Scientist: How does a binder grip a surface where oily methionine, leucine and phenylalanine side chains lie among acidic groups and exposed loop backbone? That is the problem at this site on a Sel1 repeat family protein.

The target is: MARFEMHEAGFGTMGTMAQADMFVELGMMYATGRDCEVDQIAAHKWFNIAAIKGSARAAELRSEISASMSKTDLARALREAREWMTMH

The starting nanobody is: EVQLLESGGGEVQPGGSLRLSCAASGFTFSSYWMSWYRQAPGKQREWVSTITSLGFTRYAESVKGRFTISRDNAKNTLYLQMSSLRAEDTAVYYCAAARGGRGGSRGRQYWGQGTLVTVKP

The predicted pose of the binder on its target:
């Protein structure tokens, strides 16, 4: 299966709602292993960023995957989302 | 043991419809995010659609408006309703299950053996 990559290029030129929808899609890819290995930390990170940018759906998806994450992985996902948000 | 068994494939004329099923066992079906993939001869496997445990759906652009994914958690069964079928939809269709894995970027994906859909030219 080919690795799917959504690069950060172009994020700054998108509207907030289009940005949030793209982040939901990134989260879905990592949560299901679409074109990548399953990665809960990445999935939670991108759902969290989408939720902060206004996606109520992303907040629900974030909660859905949190239930199966370890405390250590959850803490890392939260930290990575904060770091991403401070640079973008 | 985790098992995913697809059924419902067959031959159909262009413009026709088929409904695929994927019977699941060996895991808590309602907790898993379920997907359909397909692989045409000589091509890479491609994602078709995903439905989350709460019922949110996503579709590849090539199938939007023609395919509908659904699930019945009481029957542990995933469905793909395909309509307006085209020759390029000919492929082996695979059911996949993922819940998101344990931390550290690991997770479990489970795959069925596939069911063949042939849309006659």

Colleague: It has to cover the oily parts while giving polar groups partners to replace the water they lose. None of these binders has been made or tested, so structures and outcomes alike are computed. Numbering runs sequentially along each chain, with no antibody scheme.

Scientist: Would the first mutation, T52S in CDR2, make the binder better?

Colleague: Probably, yes, so it becomes the running best. Threonine rests against the target's M28, whereas serine hydrogen-bonds to the target's E64. The binder's F56 also trades target E60 for M28. Losing the methyl may let the hydroxyl turn toward the acid.

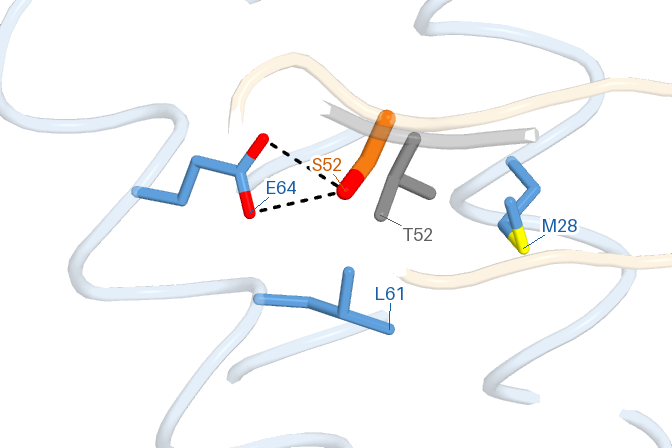
T52S with target M28, L61 and E64; the old side chain is gray, the new one orange and the target's residues blue. Throughout, dashed lines are the polar contacts of just the one model drawn; the discussion ignores those that don't recur across predictions.

Scientist: How does L54Y, also in CDR2, stack up against the running best?

Colleague: Ahead of it in predicted binding, and it is kept. Both residues lie against target E64 and hydrogen-bond to it through their backbone, while the binder's Q109 loses contact with target G33. These contacts don't explain the gain.

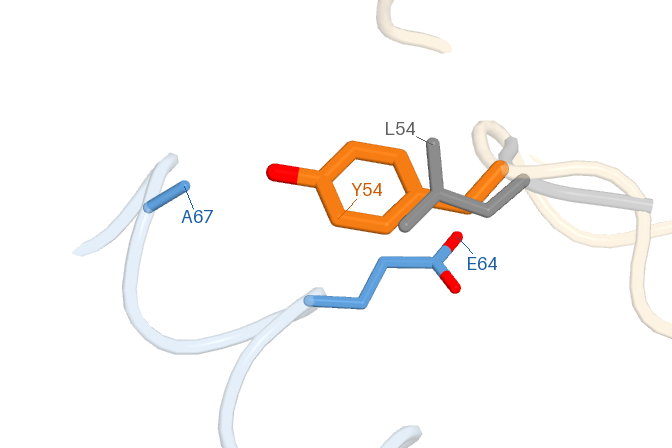
L54Y with target E64 and A67.

Scientist: What's your best estimate of whether R99E in CDR3 strengthens, weakens or preserves binding?

Colleague: Preserves it, by this estimate, so the running best stands. Arginine only brushes target V38 and S68, and glutamate only V38. The binder's R106 gains a salt bridge to target E37, with no evident net benefit.

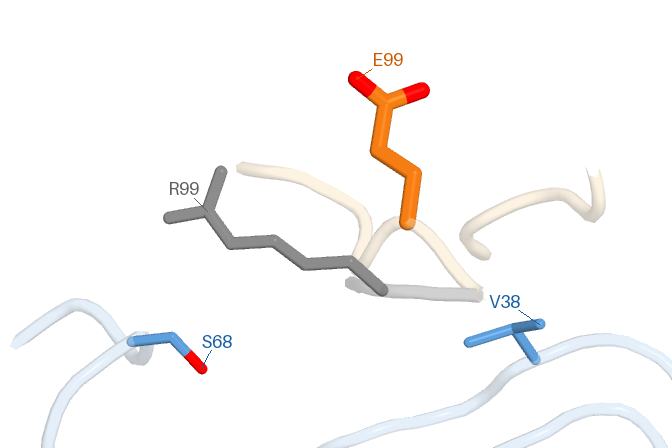
R99E with target V38 and S68.

Scientist: Is binding impaired by Q109L in CDR3?

Colleague: Yes, in the prediction, so glutamine stays. It hydrogen-bonds to the backbone of target T32 and G33 and leans on V38. Leucine merely grazes all three, and its lack of a polar tip is the likely problem.

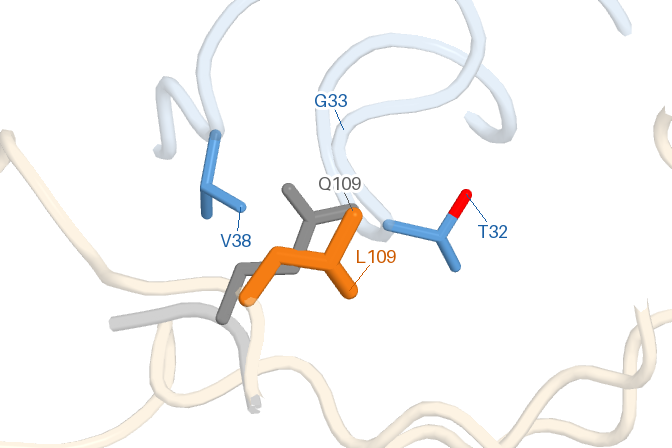
Q109L with target T32, G33 and V38.

Scientist: Would R99H make the binder better?

Colleague: Probably, yes, and it joins T52S and L54Y in the running best. Histidine skims target V38 and S68, as arginine does, and Q40 too. Such faint contacts offer no clear explanation. Removing positive charge seems insufficient, since glutamate does that without a gain.

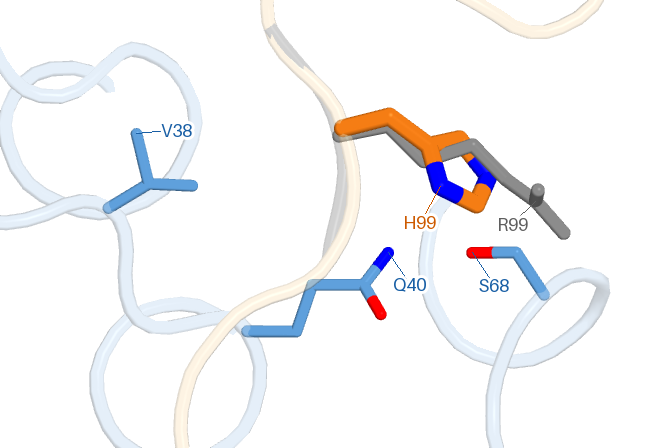
R99H with target V38, Q40 and S68.

Scientist: How does R102L in CDR3 compare with the running best?

Colleague: Behind it on computed binding, so it is dropped. Arginine lies against target D39 and I41 and forms salt bridges with D39 and E80, despite the target's positive R76 nearby. Leucine finds no lasting contact. Backbone hydrogen bonds from binder G100 to target Q40 and binder G104 to target D73 also disappear, suggesting that arginine steadies the loop.

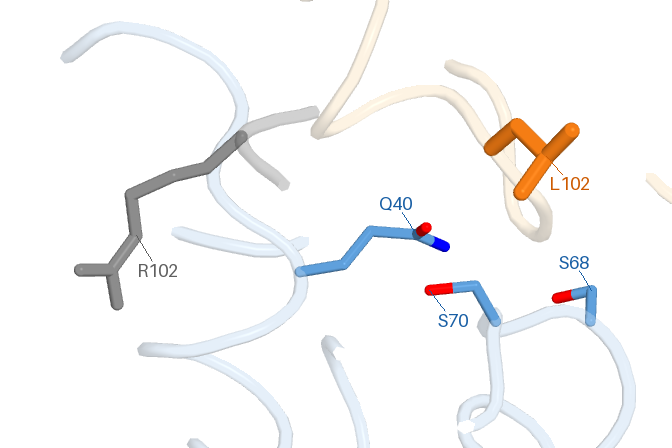
R102L, with the old binder laid onto the new pose, beside target Q40, S68 and S70.

Scientist: Would you estimate that R102S strengthens, weakens or preserves binding?

Colleague: Weakens, by this estimate, and arginine remains. Serine has no stable hold on the target, and the binder's G100 again loses its bond to target Q40. New links from binder R106 and G107 to target E37 and V38, respectively, don't compensate. A small hydroxyl apparently cannot replace a long, charged side chain.

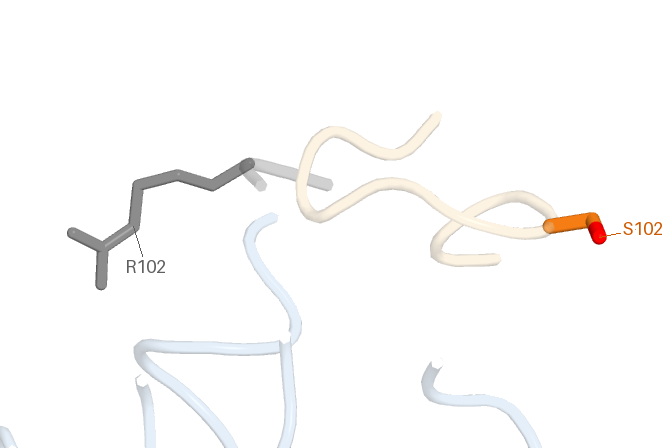
R102S, with the old binder laid onto the new pose.

Scientist: Does T50H in CDR2 impair binding?

Colleague: Yes, it is predicted to, so threonine stays. Threonine touches target M28, while histidine reaches T32 and R34 as well. The added contacts don't account for the loss, though a larger polar ring may fit awkwardly beside methionine and arginine.

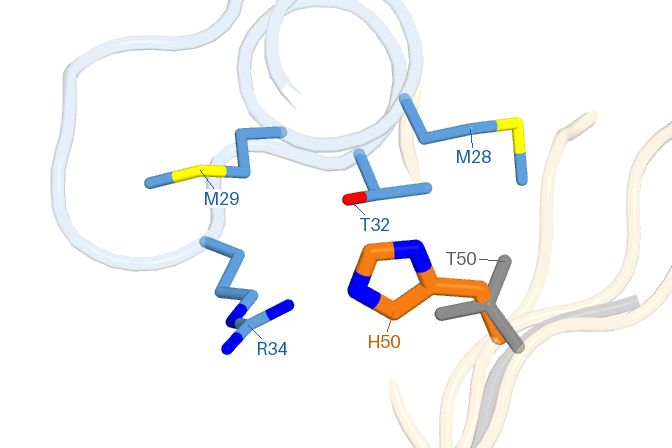
T50H with target M28, M29, T32 and R34.

Scientist: Would this round's CDR3 mutation, S105N, improve the binder?

Colleague: Probably not; it looks unchanged and isn't adopted. Serine only grazes target Q40 and D73, and asparagine has no consistent partner, so there seems to be little at stake.

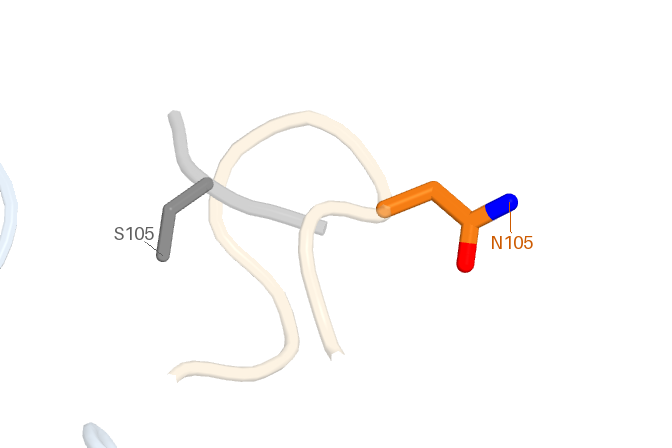
S105N, with the old binder laid onto the new pose.

Scientist: Where does F56Y in CDR2 stand against the running best?

Colleague: Roughly level in modelled binding, so phenylalanine remains. Both rings sit against target M28, R57 and L61. The shared ring presumably does the work, with the hydroxyl adding little.

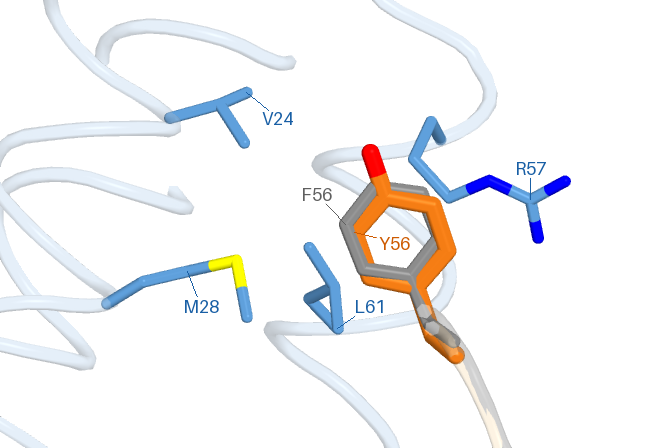
F56Y with target V24, M28, R57 and L61.

Scientist: What's your estimate for W33K in CDR1: stronger, weaker or preserved binding?

Colleague: Far weaker, by this estimate, and it is set aside. Tryptophan spreads across target M28, A31, T32, F47, L61 and E64. With lysine, the binder cannot be placed reliably, so its contacts are unknown. A slender, charged chain is probably a poor cover for this largely nonpolar patch.

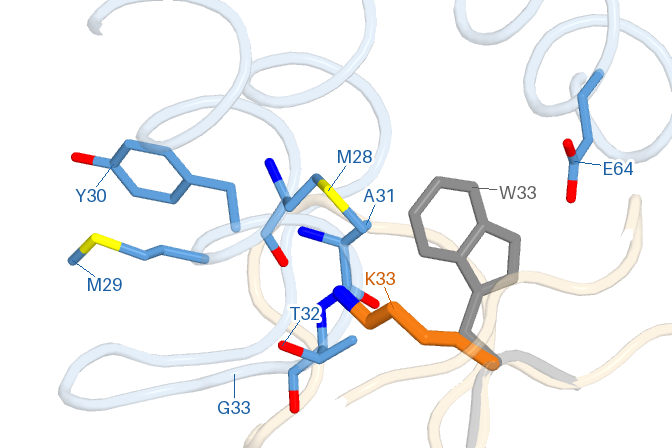
W33K, laid onto the earlier design's pose, with target M28, A31, T32, E64 and their neighbours.

Scientist: Is binding impaired by G107W in CDR3?

Colleague: Yes, severely in the prediction, so glycine stays. It scarcely reaches target V38, whereas tryptophan presses against it, and binder A98 and H99 gain contacts too. Nothing there explains the drop. The loop may need glycine's flexibility or lack room for a large ring.

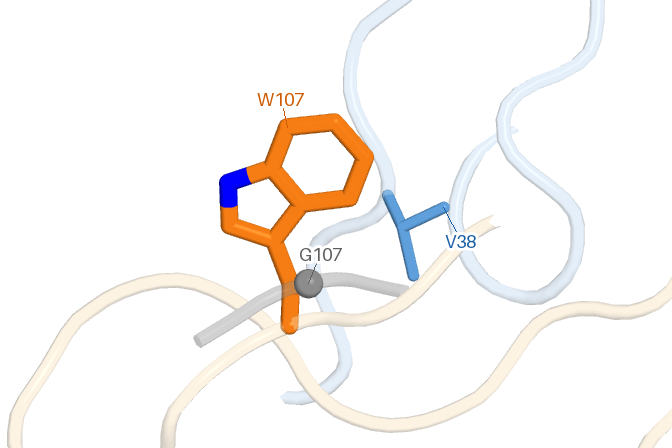
G107W with target V38.

Scientist: Would R108G, next door, make the binder better?

Colleague: Probably not; it looks worse and isn't kept. Either residue makes only glancing contact with target V38, so the cause is unclear. An extra glycine might leave the loop too loose.

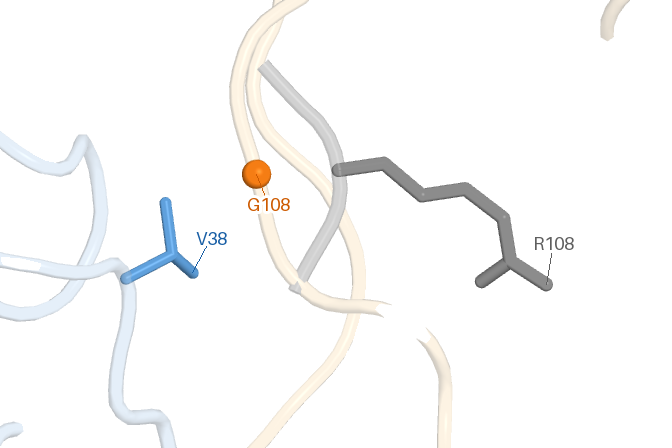
R108G with target V38.

Scientist: How does R102V stack up against the running best?

Colleague: Behind it in predicted binding, so arginine stays. Valine retains the packing against target D39 and I41 but cannot form the salt bridges to D39 and E80. Binder G100 and G104 also lose their backbone bonds to the target. Together with leucine and serine, this suggests that arginine's charge and reach matter beyond packing alone.

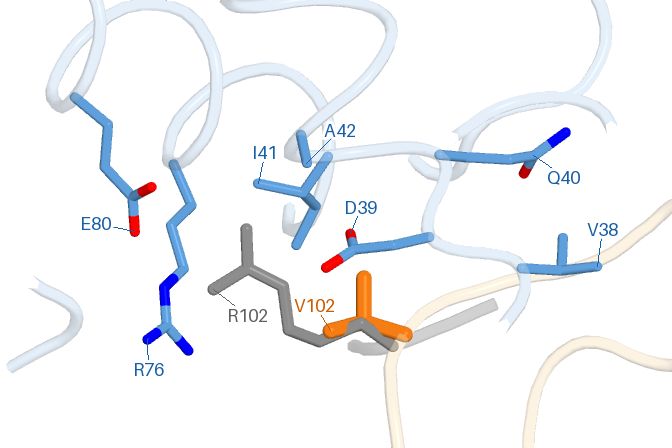
R102V with target D39, Q40, I41, R76, E80 and their neighbours.

Scientist: Do you expect G100L in CDR3 to strengthen, weaken or preserve binding?

Colleague: Weaken it greatly, by this estimate, so glycine is retained. Its backbone hydrogen-bonds to that of target Q40, while leucine simply lies against Q40. The binder's R102 also loses its salt bridge to target D39 and its packing against D39 and I41. The added bulk plausibly pushes the loop out of alignment.

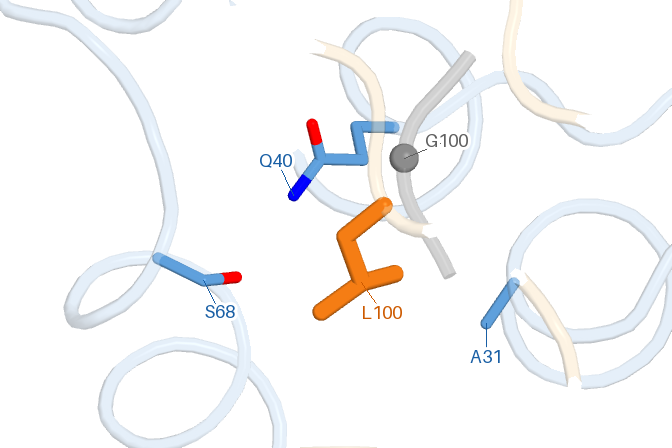
G100L with target A31, Q40 and S68.

Scientist: Is binding impaired by Q109R?

Colleague: No, it's predicted to be preserved, and the running best stands. Glutamine hydrogen-bonds to the backbone of target T32, and arginine to that of G33. Given leucine's poorer showing, a hydrogen-bond donor seems to be what counts.

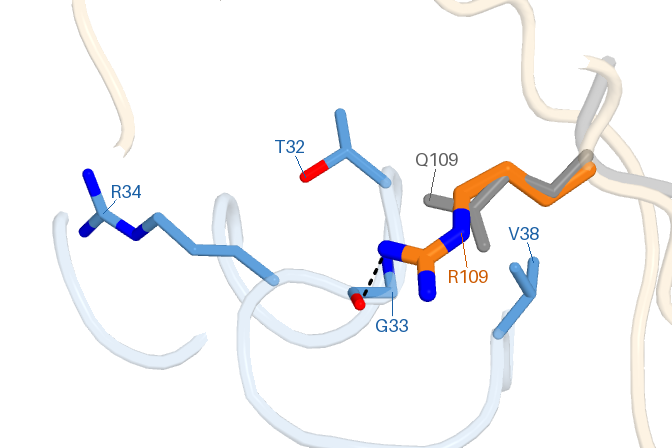
Q109R with target T32, G33, R34 and V38.

Scientist: Which design comes out best overall?

Colleague: The one carrying T52S, L54Y and R99H. It is predicted to bind far better than the start, with a confidently modelled interface.

Its sequence is: EVQLLESGGGEVQPGGSLRLSCAASGFTFSSYWMSWYRQAPGKQREWVSTISSYGFTRYAESVKGRFTISRDNAKNTLYLQMSSLRAEDTAVYYCAAAHGGRGGSRGRQYWGQGTLVTVKP

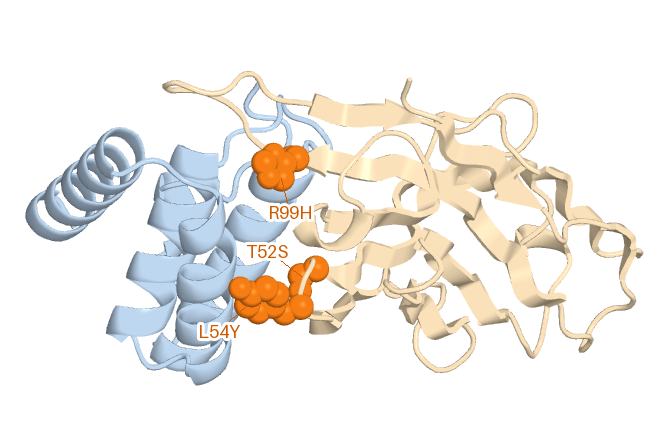
The whole final complex, with the target pale blue, the binder pale orange and the side chains that differ from the start as orange spheres.

Scientist: So what does this target want from a binder?

Colleague: The predictions favor an aromatic core with polar partners around it. Binder W33 covers the target patch around M28, F47 and L61, supported by phenylalanine or tyrosine at 56 and a compact threonine at 50. Binder S52, S53 and Y54 gather around target E64, the serines offering small hydroxyl groups. Binder R102 bridges target D39 and E80, and binder R58 pairs with target D21 and E25, though no round varies R58.

Elsewhere in CDR3, they favor glycine at 100 and 107, histidine at 99, arginine over glycine at 108, and a hydrogen-bond donor at 109. They argue against putting lysine in place of the core tryptophan, removing the charge at 102, or loading those glycine positions with bulk, even when it adds contacts.